# Mutations in a minibinder against a Pleurocapsales cupin

The target is a cupin type-2 domain-containing protein from Pleurocapsales.

Target sequence: MEIFKIPTLLDRLPLIDLNRIESEAAAEVRSSFINLGEFDRGTATLIKYAGETPWERHVDGDEFFYLLEGELRVTLLTEDMQEFVLTSGDTCIVPRNVWHRSKADSQVTLLALIASEHGAVSYAEDPRIAI

Starting binder sequence: NKKRKSKYRWALIKFIMFYERGRMTDEEFEKLLDKFDEVFKNIDSEEADEKLEKVAEEFNKLKEERR

Computed backbone of the complex, before any changes:
Amino acid sequence: MEIFKIPTLLDRLPLIDLNRIESEAAAEVRSSFINLGEFDRGTATLIKYAGETPWERHVDGDEFFYLLEGELRVTLLTEDMQEFVLTSGDTCIVPRNVWHRSKADSQVTLLALIASEHGAVSYAEDPRIAI
Amino acid sequence: NKKRKSKYRWALIKFIMFYERGRMTDEEFEKLLDKFDEVFKNIDSEEADEKLEKVAEEFNKLKEERR
């Protein structure tokens, strides 16, 4: 069992700006998130980023968000597109099999617990129509 | 363009997370990483979107094999 002291880790986590790519080495990307370990078939990750993710969908389990710093807009693509804003200290469960996307206008620090890494990514405006 | 670079960066992040979680061998990682690097070197070319999609498809197939 390994113990992680998240307040200590926050000071050392570099920012990944998703909207800017000038040059990128795998080593720099590797240092941009912290693998906190595995639980069952899932994993826990600490990441600091800014920008907008593509649409993602996880098929074998839900995803837990705990927003440690910043403001994050989470969009769920249900029958009615639903938008939620998380601020520091907020948590949510992103349901399996629902397309979701996140946007950070400034930097956020997110603790994410993903029950399964299996799923899909879509770069379309509406992933239900693509392919 | 900006959307292509953002797509590349996110795809690379997810790929490296998968490796760091012990989901692929070092050999599998190096082979696919080389393909990511080739996309980046040619990120401004007309073929870059197609190449990125092919690398993403290969990554998805690897994930299916590990399911």

All structures and binding effects described here are computed, and none is measured.

## 1. Glu57Asp

Glu57, in the binder's third helix, has no stable contact with the target. Computed binding is about the same with aspartate, so the starting design remains the current lead. Asp57 also finds no partner, which probably explains why shortening this acid matters little.

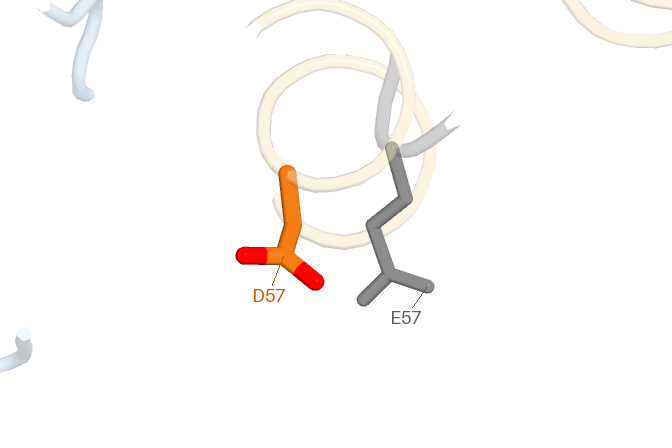
Glu57Asp, with the old side chain gray and the new one orange; target residues, blue in the close-ups, are too distant to appear here. These views use one predicted model apiece and draw its polar contacts as dashes; some don't hold up in repeat predictions, and the text doesn't count them.

## 2. Ser6Val/Ala11Tyr

In the binder's first helix, Ser6 rests against target Leu18 and hydrogen-bonds to its backbone, while Ala11 grazes target Tyr123. The mutant comes out level in the prediction and is not kept. Val6 loses the hydrogen bond and only brushes target Ile21 and Tyr123, and Tyr11 makes no lasting contact. A new backbone hydrogen bond between binder Glu20 and target Asn35 may offset the loss.

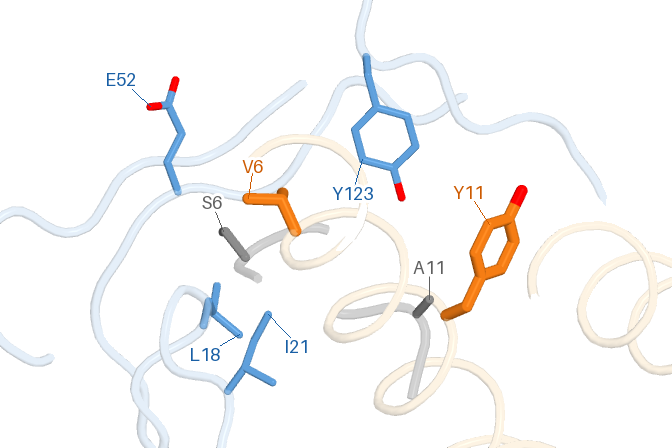
Ser6Val/Ala11Tyr, with target Leu18, Ile21, Glu52 and Tyr123.

## 3. Lys63Gln/Arg67Ile

Binder Lys63, in the third helix, skims target Glu117 and Gly119. The terminal Arg67 forms a salt bridge with target Asp60 and lies against His118. Predicted affinity is essentially unchanged, and the current lead stays. Gln63 hydrogen-bonds to the target's Gly119 backbone and Ile67 contacts its Glu117 and His118, plausibly balancing the lost salt bridge.

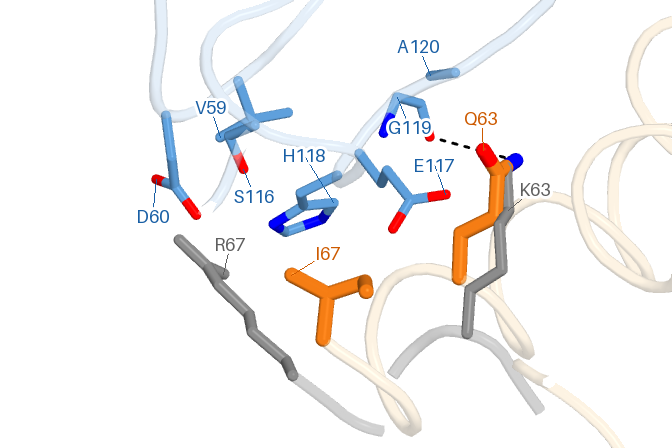
Lys63Gln/Arg67Ile, with target Asp60, Glu117, His118 and Gly119.

## 4. Lys7Tyr

Lys7, in the binder's first helix, leans on target Tyr123. The mutant comes out ahead in the prediction and becomes the current lead. Tyr7 keeps that contact and adds target Thr53 and Pro54. A broad aromatic ring probably covers this patch better than a flexible lysine, and proline is a common partner for such rings.

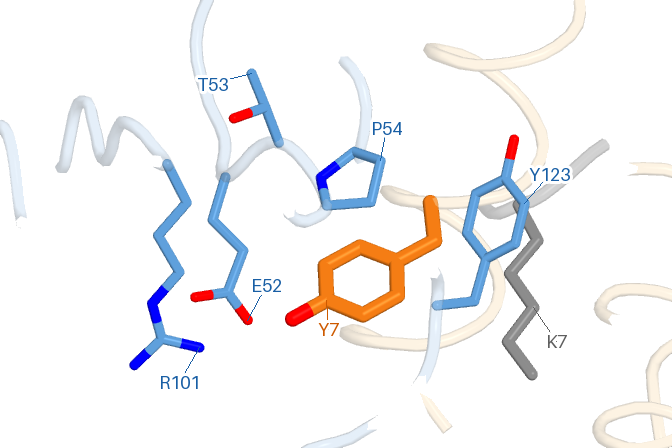
Lys7Tyr, with target Thr53, Pro54 and Tyr123.

## 5. Arg9Lys/Lys14Gln

Binder Arg9 lies against target Ile16 and Leu18 and hydrogen-bonds to the backbone of Asp17 and Arg20. Further along the first helix, Lys14 forms a salt bridge with target Glu56. Computed binding goes up, and both mutations are carried forward.

Lys9 retains the arginine's contacts and adds a salt bridge to target Glu28, whereas Gln14 hardly reaches Glu56. The new charge pair is a plausible source of the gain, but neither mutation is tested alone.

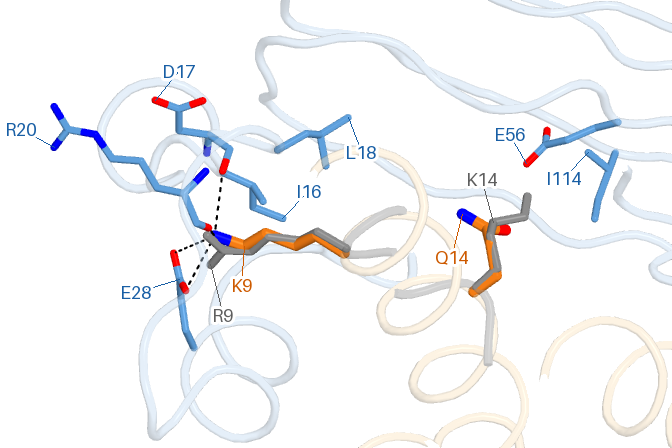
Arg9Lys/Lys14Gln, with target Ile16, Asp17, Leu18, Arg20, Glu28 and Glu56.

## 6. Glu53Tyr

Glu53, in the binder's third helix, sits against target Tyr123. By the model, the mutant is about as likely to bind as the current lead, which is retained. Tyr53 meets the same residue, so the ring seems to add little here.

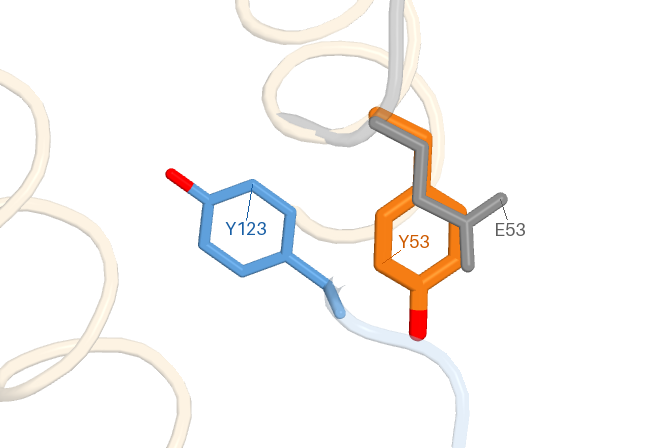
Glu53Tyr beside target Tyr123.

## 7. Ile16Asp

The binder's Ile16, in the first helix, nestles among target Ala26, Val29, Arg30 and Phe33. Computed binding holds roughly steady, and the mutation is not adopted. Asp16 keeps the Val29 contact and forms a salt bridge with Arg30, while binder Glu20 loses its own bridge to that arginine and settles against Phe33. This exchange may compensate for the lost hydrophobic contact.

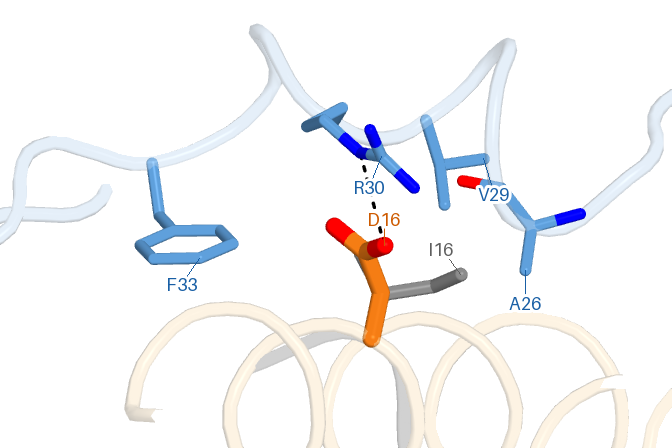
Ile16Asp, with target Ala26, Val29, Arg30 and Phe33.

## 8. Trp10Gln

Trp10, in the binder's first helix, contacts target Leu18, Tyr49, Thr53, Pro54 and Glu56, and hydrogen-bonds to Glu56. The mutant falls far behind in the prediction and is dropped. Gln10 preserves the hydrogen bond but no longer reaches Leu18 or Tyr49. Binder Tyr7 and Ile13 also lose touch with target Thr53 and Ile47, respectively. The large indole surface apparently supplies something that the hydrogen bond alone cannot.

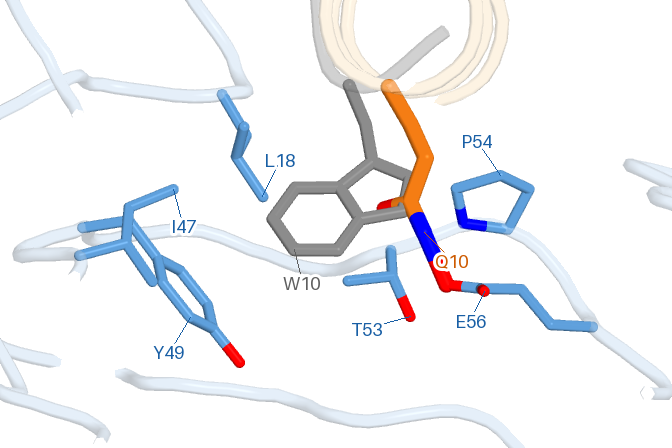
Trp10Gln, with target Leu18, Tyr49, Thr53, Pro54 and Glu56.

## 9. Trp10Lys

Lysine replaces the same binder tryptophan, which spans the target from Leu18 and Tyr49 across to Glu56. This mutation is expected to reduce affinity, so Trp10 stays. Lys10 makes a salt bridge with target Glu56 and otherwise contacts only Pro54. As with glutamine, a polar interaction seems a poor substitute for the ring's packing.

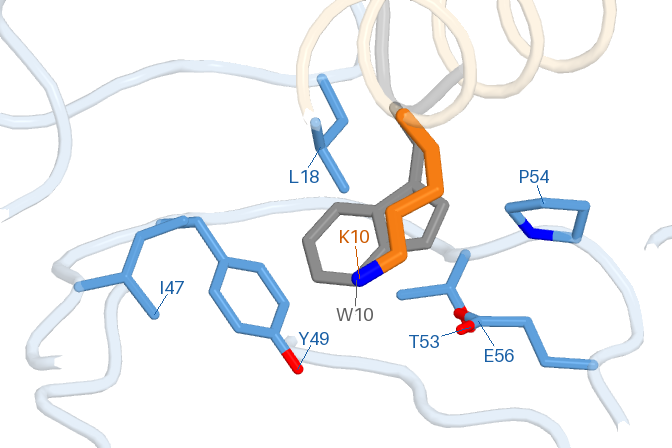
Trp10Lys, with target Leu18, Tyr49, Thr53, Pro54 and Glu56.

## 10. Tyr8Asn/Tyr19Phe

In the binder's first helix, Tyr8 rests on target Ile21, and Tyr19 has marginal contact with target Arg30. The mutant is inferior by the score and is set aside. Asn8 leaves Ile21 and makes a backbone hydrogen bond with target Tyr123, while Phe19 remains peripheral. Binder Lys5 also loses Ile21, so uncovering this hydrophobic residue may be the cost, although the two mutations are not separated.

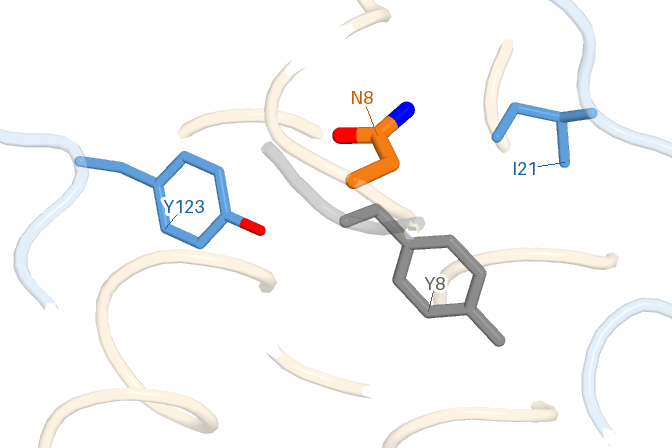
Tyr8Asn, with target Ile21 and Tyr123.

## 11. Glu20Phe

Glu20, near the end of the binder's first helix, forms a salt bridge with target Arg30. Computed binding goes down with phenylalanine, and the current lead stands. Phe20 lies against Arg30 but cannot balance its charge, which likely accounts for the decline.

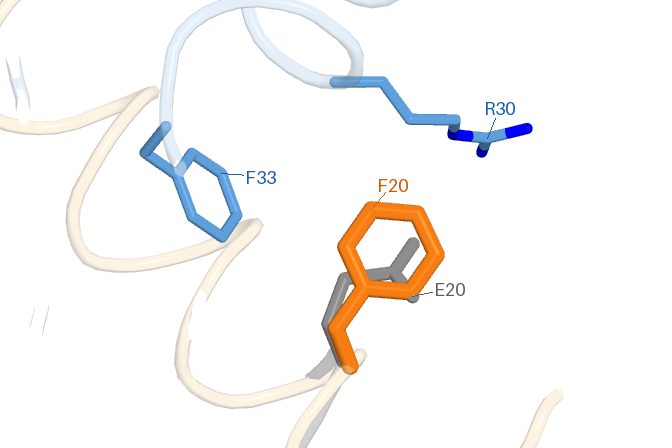
Glu20Phe, with target Arg30 and Phe33.

## 12. Lys5Arg/Phe18Leu/Arg67Gly

In the binder's first helix, Lys5 contacts target Ile21 and Phe18 contacts target Glu117. The terminal Arg67 pairs with target Asp60 and rests on His118. By the model, this mutant is less likely to bind, and it is discarded.

Arg5 still reaches Ile21, but Leu18 and Gly67 retain only glancing contacts and the Asp60 salt bridge disappears. Shrinking both side chains near target Glu117 and His118 may be responsible, though no single mutation can be blamed.

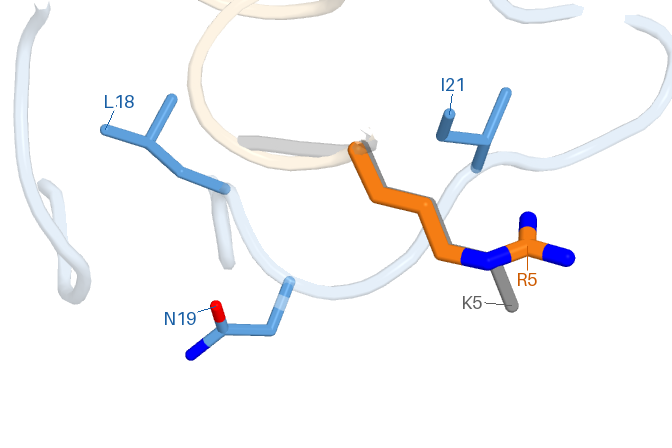
Lys5Arg, with target Leu18, Asn19 and Ile21.

## 13. Trp10Lys/Ala11Ile/Ile13Trp

Binder Trp10 occupies the target patch around Tyr49 and Pro54, and Ala11 grazes target Tyr123. A helical turn from Trp10, Ile13 contacts target Ile16, Val29 and Ile47. Computed binding drops sharply, and none of the mutations is kept.

The model cannot place this mutant reliably, so its contacts are unknown. Trp10Lys alone is less damaging, which suggests that one or both of the other mutations add to the harm.

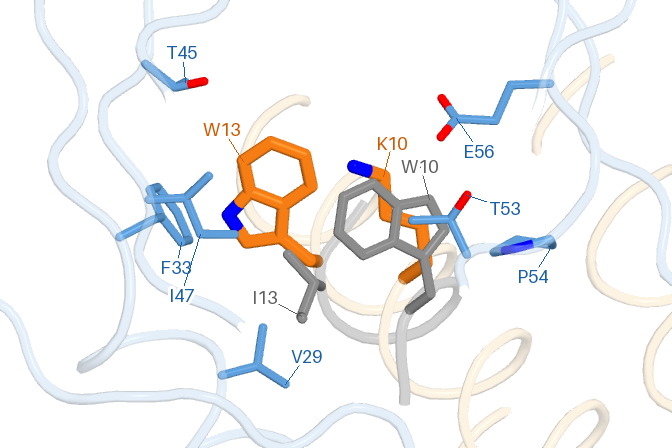
Trp10Lys/Ile13Trp, with target Val29, Phe33, Ile47, Pro54 and Glu56.

## 14. Ile13Phe/Phe40Glu/Glu53Gln

Each binder helix receives a mutation. Ile13 touches target Ile16, Val29 and Ile47; Phe40 lies along target Ile21, Glu22 and Ser23; and Glu53 meets target Tyr123. The mutant is superior by the score and takes over as the current lead.

Phe13 exchanges target Ile16 for Phe33 while keeping Val29 and Ile47. Glu40 contacts target Ile21 and Ala25 and hydrogen-bonds to the backbone of Glu24 and Ala25, and Gln53 largely withdraws from Tyr123. Aromatic packing may help, as may a carboxylate at the start of a target helix, where backbone NH groups lack partners. The individual contributions are unresolved.

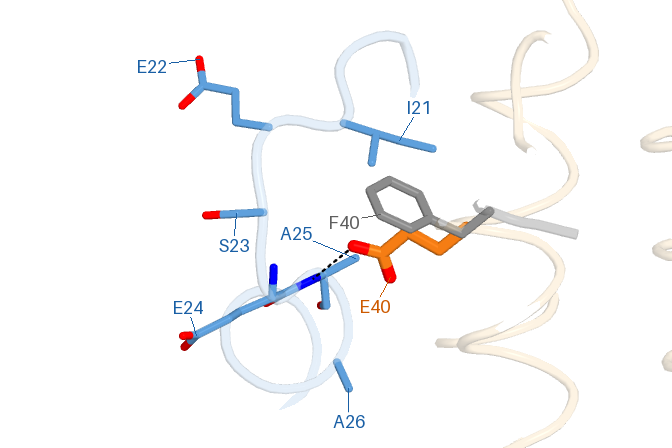
Phe40Glu, with target Ile21 through Ala26.

## 15. Lys3Arg/Tyr7Met

Early in the binder's first helix, Lys3 touches target Glu52 and sits near the similarly charged target Arg101. Binder Tyr7 covers target Thr53, Pro54 and Tyr123. The pair comes out behind in the prediction and is not carried forward. Arg3 gains a salt bridge with Glu52 but stays close to Arg101, and Met7 loses Thr53. A preference for a ring at position 7 would fit both this result and Lys7Tyr, although Arg3 may also contribute.

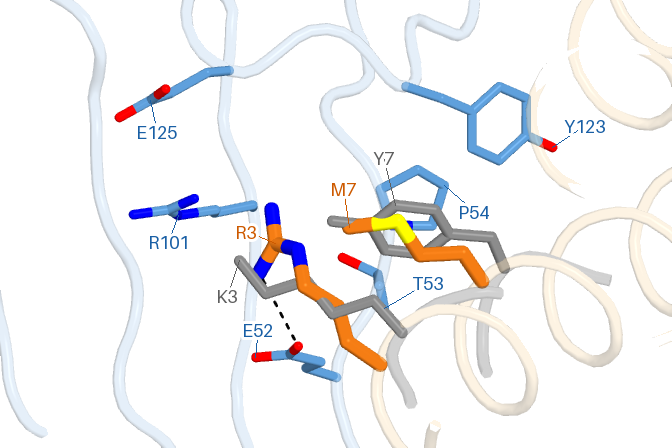
Lys3Arg/Tyr7Met, with target Glu52, Thr53, Pro54, Arg101 and Tyr123.

## 16. Asn60Gln

Asn60, in the binder's third helix, only just reaches target Gly119. The mutation is expected to enhance affinity and joins the current lead. Gln60 hydrogen-bonds to the Gly119 backbone, probably because its extra methylene brings the amide within range.

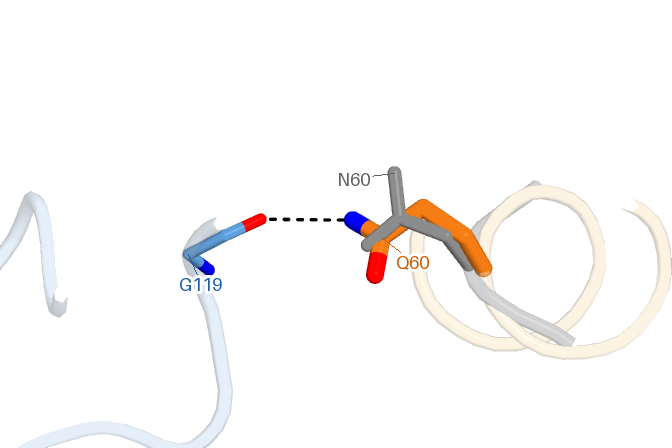
Asn60Gln beside target Gly119.

## Final design and what the target favors

The best design is mutant 16, which carries Lys7Tyr/Arg9Lys/Ile13Phe/Lys14Gln/Phe40Glu/Glu53Gln/Asn60Gln. It comes out far ahead of the starting binder in the prediction, and its interface is modelled with confidence.

Final binder sequence: NKKRKSYYKWALFQFIMFYERGRMTDEEFEKLLDKFDEVEKNIDSEEADEKLQKVAEEFQKLKEERR

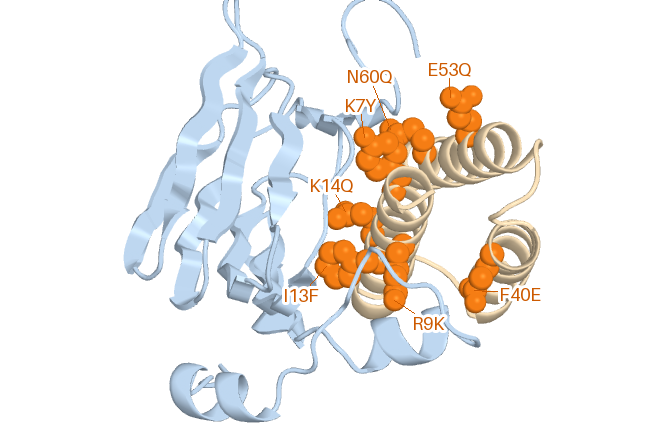
The final complex, with the target pale blue, the binder pale orange and side chains that differ from the start as orange spheres.

The predictions favor a binder whose first helix presents a broad aromatic and hydrophobic face. Trp10 has the strongest support, spanning target Leu18, Tyr49 and Pro54 while bonding to Glu56, and Tyr7 extends the coverage over target Thr53 and Tyr123. Binder Phe13, Ile16 and Met17 meet the patch around target Val29 and Phe33, although position 16 also tolerates aspartate.

Around this face, the favored designs have polar side chains that reach a specific partner. Binder Lys9 pairs with target Glu28, Glu20 with target Arg30, and the unvaried Arg21 and Arg23 with target Glu117. Binder Glu40 and Gln60 hydrogen-bond to the target's backbone. The support for Lys9, Phe13 and Glu40 comes only from combined mutations.

The predictions argue against a smaller polar residue in place of Trp10, and against trading the charge of Glu20 for a hydrophobic ring. Less directly, they disfavor removing the rings at binder positions 7 and 8, or shrinking Phe18 and Arg67 together.